Mutating an antibody Fv against a glutaredoxin domain-containing protein

Target, a glutaredoxin domain-containing protein: MATKIVIYTGNSCPKCKRAKEMLKNCPVEVDIEELNVDEVPMHRQVLTKVYESNTLPTFIIGGNVYRGFDENIGKIMEVLGL

Starting Fv, numbered sequentially along each chain: VH: QVQLQESGPGLVKPSETLSLTCTVSGGSVISKRYFWGWIRQPPGKGLEWIGSIFVAEDTDYNPSLKSRVTISVDTSKNQFSLKMNSMTAADTAVYYCARKTAPIYDKENYHYYISFDYWGQGTLVTVSS VL: QSALTQPPSVSGAPGQRVAISCTGSSANFGANSYFHWYQQLPRTAPKLLIYGTKLRASGVPDRFSGSQSGTSASLVITGLQPEDEADYFCQSYDKSLKAPVFGTGTKVTVL

The two are predicted to dock like this:
Amino acid sequence: MATKIVIYTGNSCPKCKRAKEMLKNCPVEVDIEELNVDEVPMHRQVLTKVYESNTLPTFIIGGNVYRGFDENIGKIMEVLGL
Amino acid sequence: QVQLQESGPGLVKPSETLSLTCTVSGGSVISKRYFWGWIRQPPGKGLEWIGSIFVAEDTDYNPSLKSRVTISVDTSKNQFSLKMNSMTAADTAVYYCARKTAPIYDKENYHYYISFDYWGQGTLVTVSS
Amino acid sequence: QSALTQPPSVSGAPGQRVAISCTGSSANFGANSYFHWYQQLPRTAPKLLIYGTKLRASGVPDRFSGSQSGTSASLVITGLQPEDEADYFCQSYDKSLKAPVFGTGTKVTVL
């Protein structure tokens, strides 16, 4: 079964771009759901109020919240078994 | 289980302000799981989203109505309210309050689709002199 | 003007199949948009029927099904029953308006 990854992104977010590219080229099967906070204001409301994050990208994987790409790439790779 | 009930005047004069209240029972109006919204339906016509409020703070409004709409929460009464200024005959409609699921992802609630899952019965508001 | 267009009416005899289309523009909706469907019985509030394009709300019989192709969604009712006579509205998120938008509505008549 593919690992579900929710990723909060924005329109002008180079780190989001890099994160999506890494996951796209990932050797393990992943199911990515992208939630763009600039296209859908509700996603920003949930990100800030529920996940208490002001950082893009923010990842939700297995119920765990990872705020920031560079800060969490090692942990994310570990969760994916890489 | 959750129930929503609209209350307020059925008749409003042109140029005046509509004020409606939705009483929520069986759930909390400050829940981080739900947005609380207003939707209207002119007689014999379709549905128009007016706006929503999240955690008593964050509002989001239909751009066509934004300049005349305010949604607020009274946490002590577990209610949320709509104020709409400068009413005209075109604003005559049934007004519904409704709950919208927030897309929250956890281990047991894999994800929610964003839809209006519970509605009040609706209240007709007529704008007439 | 609504960004989601539905036929004004469809009809069928009991036991028959009816389909309702909900068509959006590619400017406002994408292939990854989700469509929801609401049933509105006469003089009542709308009730969630289908969410996430194809998932049935609690208590909704499996004769109701939803699907999507591109920016167009479809609600299908098989085994049409007299109690299915109602107005049906689709709903999605309009990216240009940054708002939920409902379709123009379809009246289903059971003959």

All structures, and all gains or losses in binding, were computed rather than measured.

Step 1 combined VH D58->Q, VH Y105->T and VL Y93->I, and ranked far below the starting design. D58 had formed a salt bridge with target K49, and Y93 had hydrogen-bonded to the backbone of target E39. Y105, in CDR-H3, had rested against target V6 and L35 and hydrogen-bonded to E33 and the Y51 backbone. The variant could not be docked reliably, and the individual effects remained unresolved.

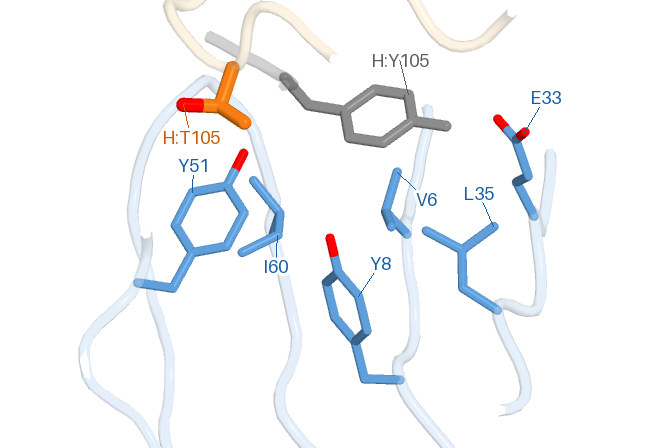
VH Y105->T overlaid on the earlier pose near target V6, E33, L35 and Y51, with the old side chain gray, the new one orange and target residues blue. Throughout, dashed lines are the polar contacts of just the one model drawn; the text goes by what most predictions agree on, which may be fewer bonds.

In step 2, VH F35->H with Y105->I was predicted to diminish binding sharply. F35, in CDR-H1, had covered target M42, Q45 and V46. The new pose was uncertain, but polar histidine may have suited that largely nonpolar helix face poorly, and isoleucine lacked tyrosine's reach.

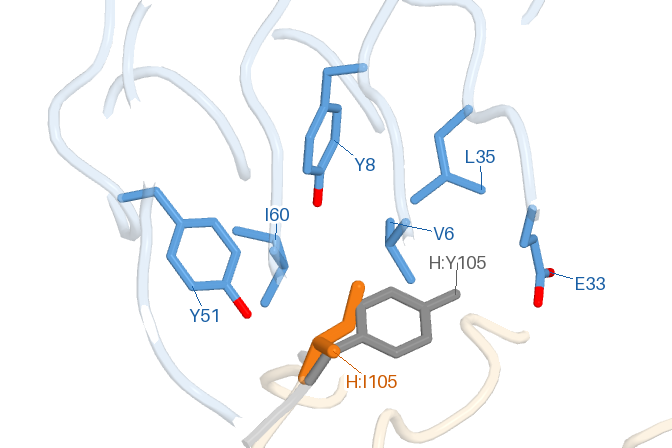
VH Y105->I near target V6, E33, L35 and Y51.

VH D58->V and Y110->W, in step 3, were strongly disfavored by the calculation. Valine could not pair with the charge of target K49, and tryptophan added bulk where Y110 had leaned on target K4. Without a dependable pose, either explanation was tentative.

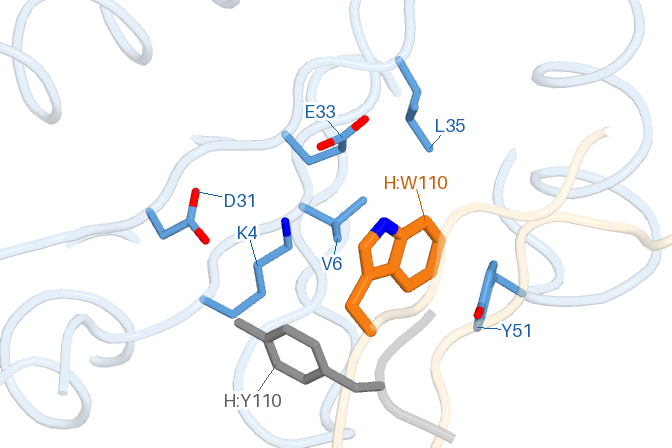
VH Y110->W near target K4, V6 and E33.

Step 4 tried VH K32->R and F54->L, giving a much poorer predicted binder. K32 had hydrogen-bonded to the backbone of target K49, while F54, in CDR-H2, had spanned target Q45, V46, K49 and V50. No clear pose emerged; leucine was perhaps too small to cover that stretch of helix.

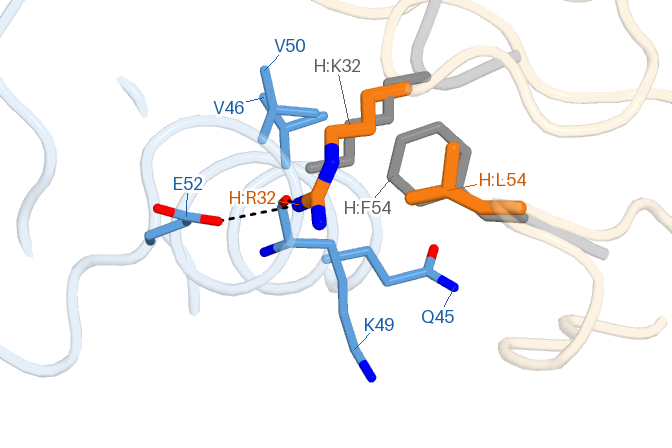
VH F54->L and K32->R near target Q45, V46, K49 and V50.

With VH P103->E and Y110->T, step 5 ranked much lower. Proline had sat against target M42 and V46. Glutamate hydrogen-bonded to target H43 instead, but came close to the negative charge of target E33, a likely repulsion. T110 also lost the contact with target K4.

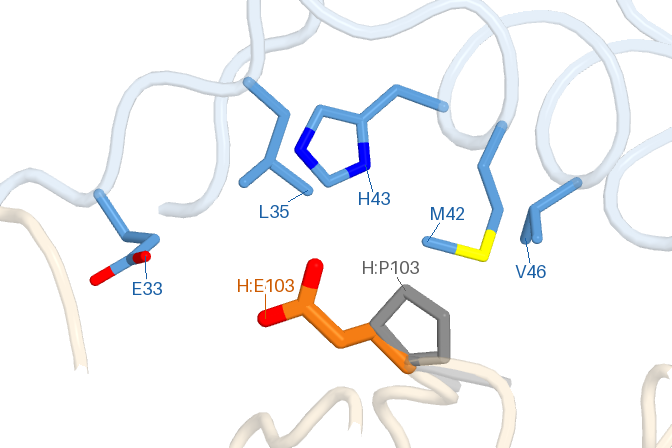
VH P103->E near target E33, M42, H43 and V46.

Step 6 introduced VH V55->Q, A102->L and Y105->V, and predicted binding fell steeply. V55 had lain against target K49, and A102 had only grazed target V46. The binding mode became uncertain, although valine was probably too short to replace the Y105 ring against target V6 and L35.

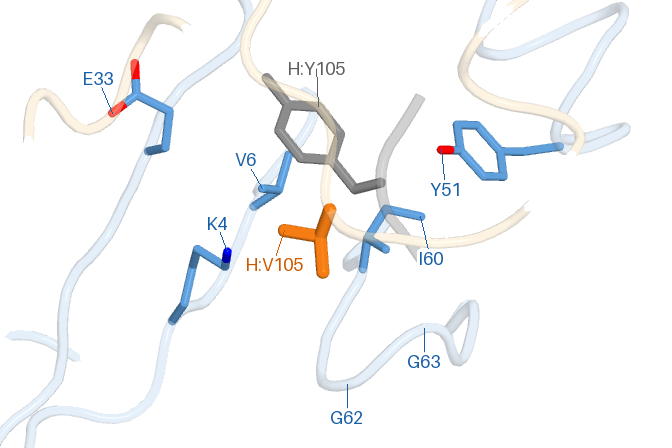
VH Y105->V near target V6, E33, Y51 and I60.

Step 7 paired VH Y105->F with VL Y34->K and ranked higher. Phenylalanine gave up the hydrogen bond to target E33, but kept the contacts with V6, L35 and the Y51 backbone and added I60. A ring without a hydroxyl plausibly suited this nonpolar patch on the target's strands. VL Y34 had brushed target E33, whereas K34 made no lasting contact; VH Y112 now rested on E33. Both mutations were carried forward as the current lead.

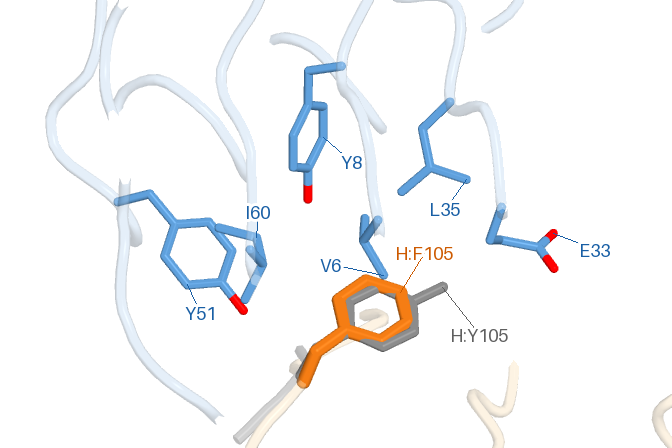
VH Y105->F near target V6, E33, L35, Y51 and I60.

In step 8, VH F54->E and F105->M ranked far below the current lead, with no trustworthy pose. Glutamate placed a charge where a ring had covered target V46 and V50. Methionine was nonpolar, but perhaps too flexible to replace the flat ring against target V6, L35 and I60.

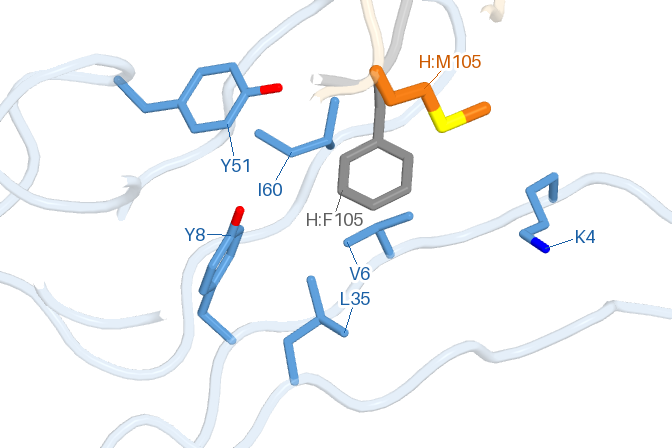
VH F105->M near target V6, L35, Y51 and I60.

The calculation heavily disfavored step 9, VH F35->D, I104->F and Y110->L. These positions had contacted target M42 and V46, V50, and K4, respectively. Aspartate beside the nonpolar M42 and V46 seemed a likely cost, but the variant's placement was too uncertain to tell.

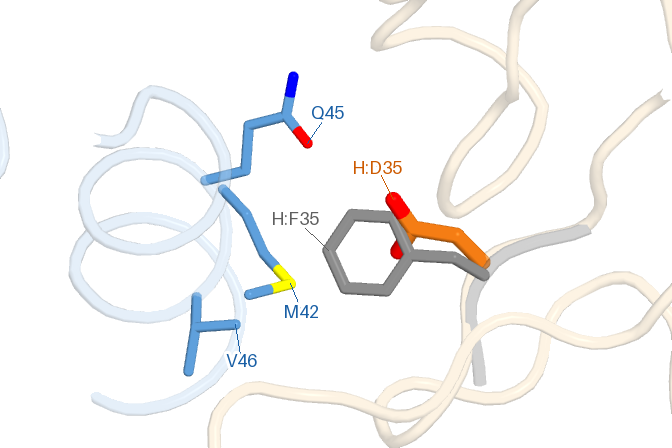
VH F35->D overlaid on the earlier pose near target M42, Q45 and V46.

VH K32->D with P103->K, in step 10, was a far poorer predicted binder. D32 touched target V50 but lost the hydrogen bond to the K49 backbone. K103 formed a salt bridge with target E33 in place of proline's packing on M42 and V46. With both charges now tried at 103, the compact nonpolar contact appeared more useful, though neither had been tested alone.

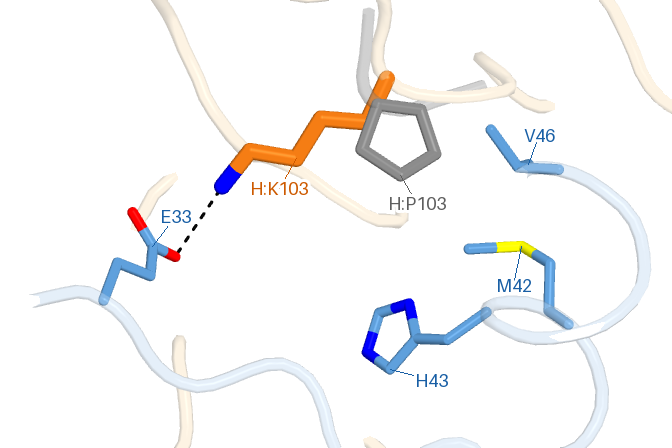
VH P103->K near target E33, M42, H43 and V46.

Step 11, VH F35->Y and Y112->I, ranked about level with the current lead. Tyrosine stayed on target M42 and hydrogen-bonded to Q45, but left V46. VH D60 also gained a hydrogen bond to target Q45, while I112 retained little of Y112's contact with target E33 and L35. Gains and losses may have balanced, and neither mutation was kept.

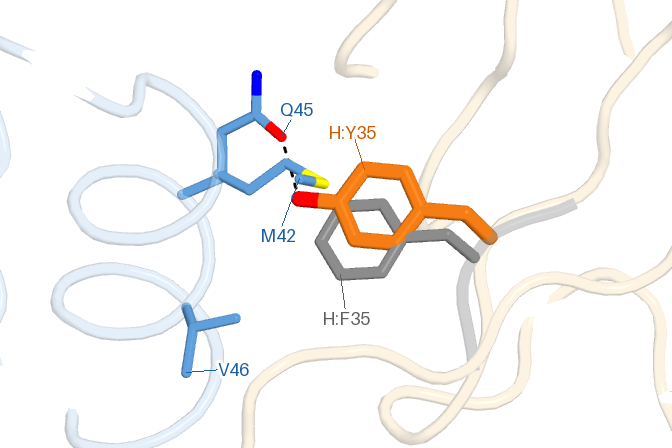
VH F35->Y near target M42, Q45 and V46.

Step 12 combined VH F35->H, V55->E and P103->L and was predicted to weaken binding greatly. It disturbed the packing on target M42, V46 and K49 all at once, and yielded no reliable pose. Any attraction between E55 and target K49 was apparently insufficient.

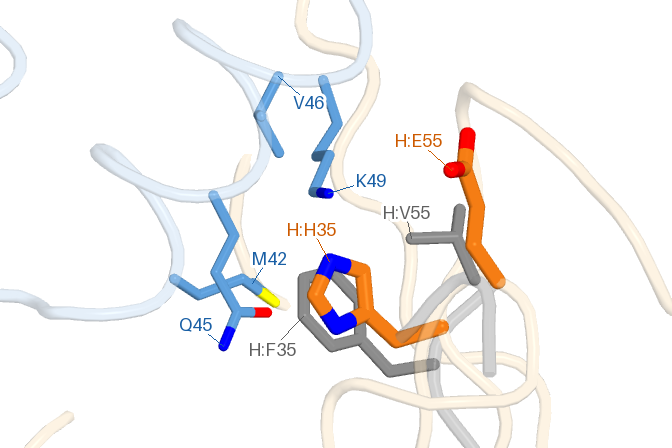
VH F35->H and V55->E near target M42, Q45, V46 and K49.

VH F54->L, VH K107->T and VL Y93->V made up step 13, which ranked much lower. L54 reached only target Q45, and the bonds from VH K32 and D58 to target K49 disappeared, suggesting that the ring had supported its neighbors. T107 scarcely reached target G62, where lysine had rested. V93 kept target V40 but lost the E39 backbone hydrogen bond, and VL K98 lost its bond to target D38.

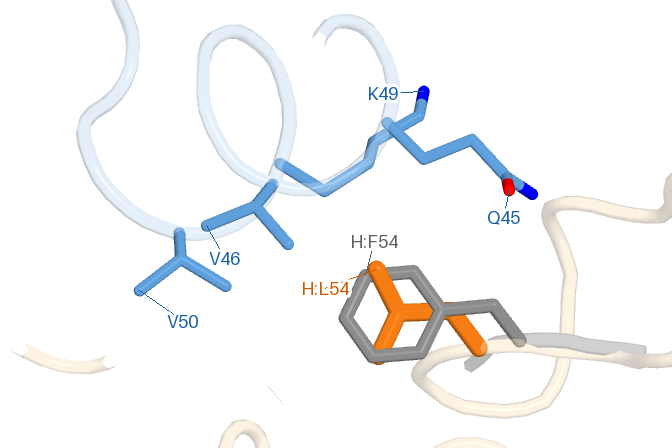
VH F54->L near target Q45, V46, K49 and V50.

In step 14, VH D60->N, K107->R and I114->G were favored by the calculation. D60 had only skimmed target P41 and Q45, whereas the N60 amide hydrogen-bonded to Q45. R107 stayed against target G62, and G114 gave up isoleucine's contact with target M42. VL K34 now formed a salt bridge with target E33. The new polar contacts may have outweighed the lost packing, and all three mutations entered the current lead.

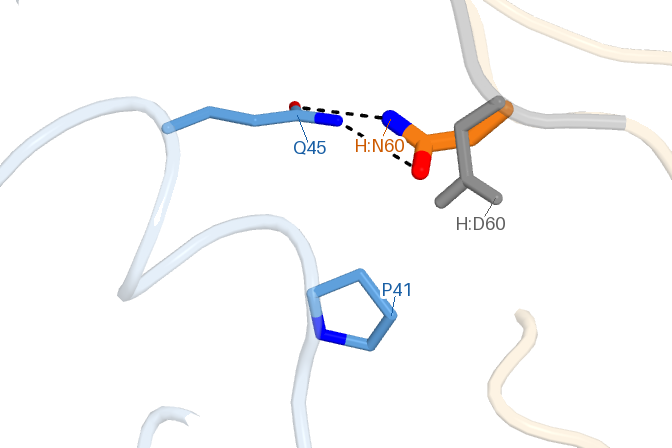
VH D60->N near target P41 and Q45.

Step 15 tested VH E57->R and D58->G, which ranked far lower. Both acidic residues had formed salt bridges with target K49. The pose was unreliable, but removing them and placing a positive charge near that lysine offered a plausible explanation.

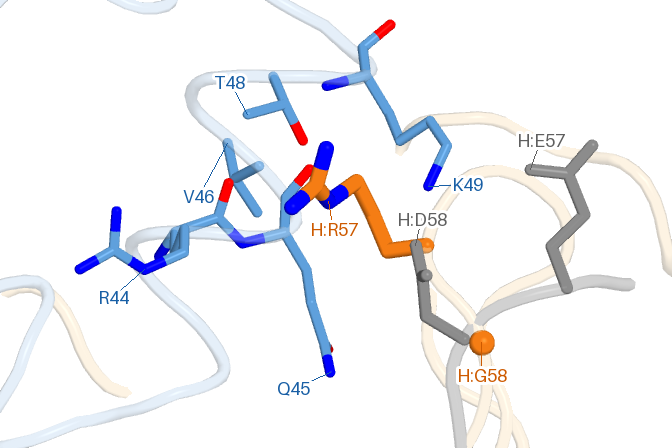
VH E57->R and D58->G overlaid on the earlier pose near target Q45 and K49.

VH Y112->P and G114->Q, in step 16, were predicted to boost binding. Neither old residue had held a persistent contact in the current lead. P112 settled against target E33, and Q114 lightly touched target V40, M42 and H43, while VH P103 left target V46. These small changes did not clearly explain the gain; proline may have stiffened CDR-H3. Both mutations were retained.

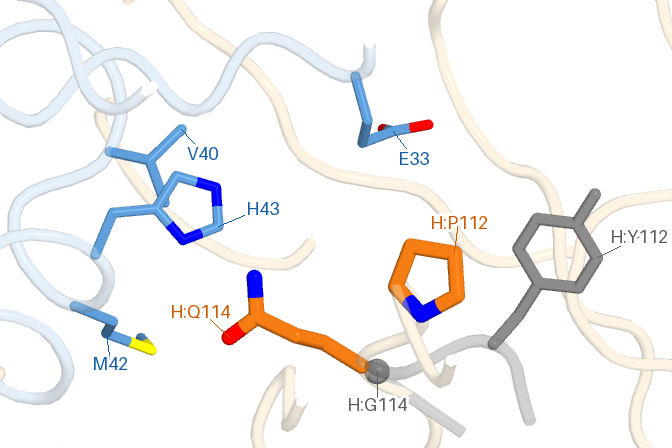
VH Y112->P and G114->Q near target E33, V40, M42 and H43.

Step 17 brought together VH F54->L and Y110->T, a much poorer predicted binder than the current lead. Again L54 touched only target Q45, and VH K32 and D58 lost their bonds to target K49. VH N60 lost its hydrogen bond to Q45, and T110 fell short of target K4 and V6. Both sites seemed to need a ring's reach.

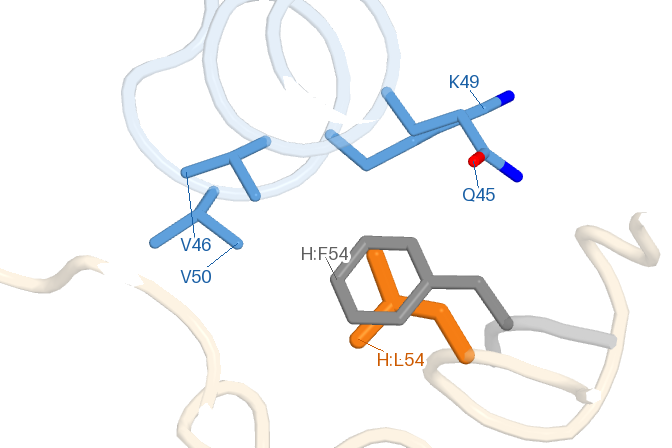
VH F54->L near target Q45, V46, K49 and V50.

Step 18, VH D58->N, K100->Y and Y110->N, ranked lower. Neutral N58 stayed against target Q45 but lost the K49 salt bridge, and N110 left target K4 and V6. The bonds from VL K34 to target E33 and VL Y93 to target E39 also vanished. Y100 lay against target M42, which lysine had only grazed, but this apparently did not compensate.

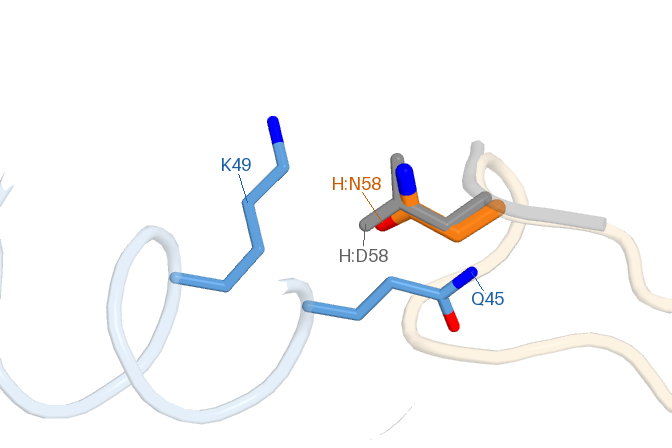
VH D58->N near target Q45 and K49.

The best design was the one from step 16. It carried VH D60->N, Y105->F, K107->R, Y112->P and I114->Q with VL Y34->K, and ranked far above the start, with a confidently predicted interface.

Its sequence: VH: QVQLQESGPGLVKPSETLSLTCTVSGGSVISKRYFWGWIRQPPGKGLEWIGSIFVAEDTNYNPSLKSRVTISVDTSKNQFSLKMNSMTAADTAVYYCARKTAPIFDRENYHPYQSFDYWGQGTLVTVSS VL: QSALTQPPSVSGAPGQRVAISCTGSSANFGANSKFHWYQQLPRTAPKLLIYGTKLRASGVPDRFSGSQSGTSASLVITGLQPEDEADYFCQSYDKSLKAPVFGTGTKVTVL

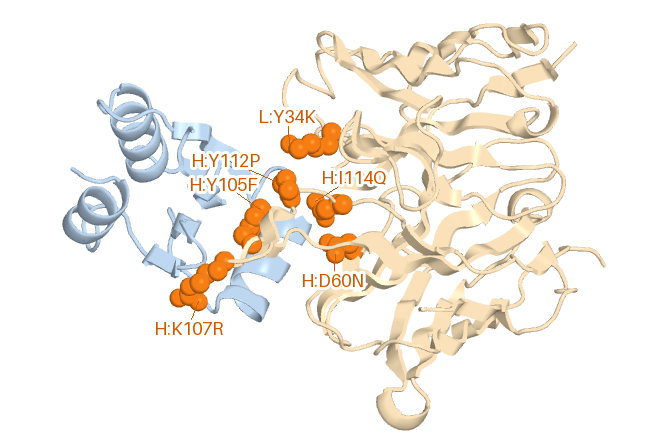
The final complex, with the target pale blue, the Fv pale orange and side chains differing from the start as orange spheres.

Because mutations always came in groups, the preferences at individual positions were inferences. The predictions favored aromatic cover at two sites: VH F35 and F54 on the target helix bearing M42, Q45, V46 and K49, and VH F105 and Y110 on the target strands bearing K4, V6, L35 and I60. Around these they favored matched polar partners: acidic VH D58 for target K49, the VH N60 amide for target Q45, and VL K34 and K95 for target E33 and E39. VH K32, VL Y93 and VL K98 supplied hydrogen bonds to the target backbone, and proline with glutamine was favored at VH 112 and 114. The calculation disfavored variants that swapped the key rings for smaller or nonaromatic side chains, removed the negative charge facing target K49, or put either charge at VH 103.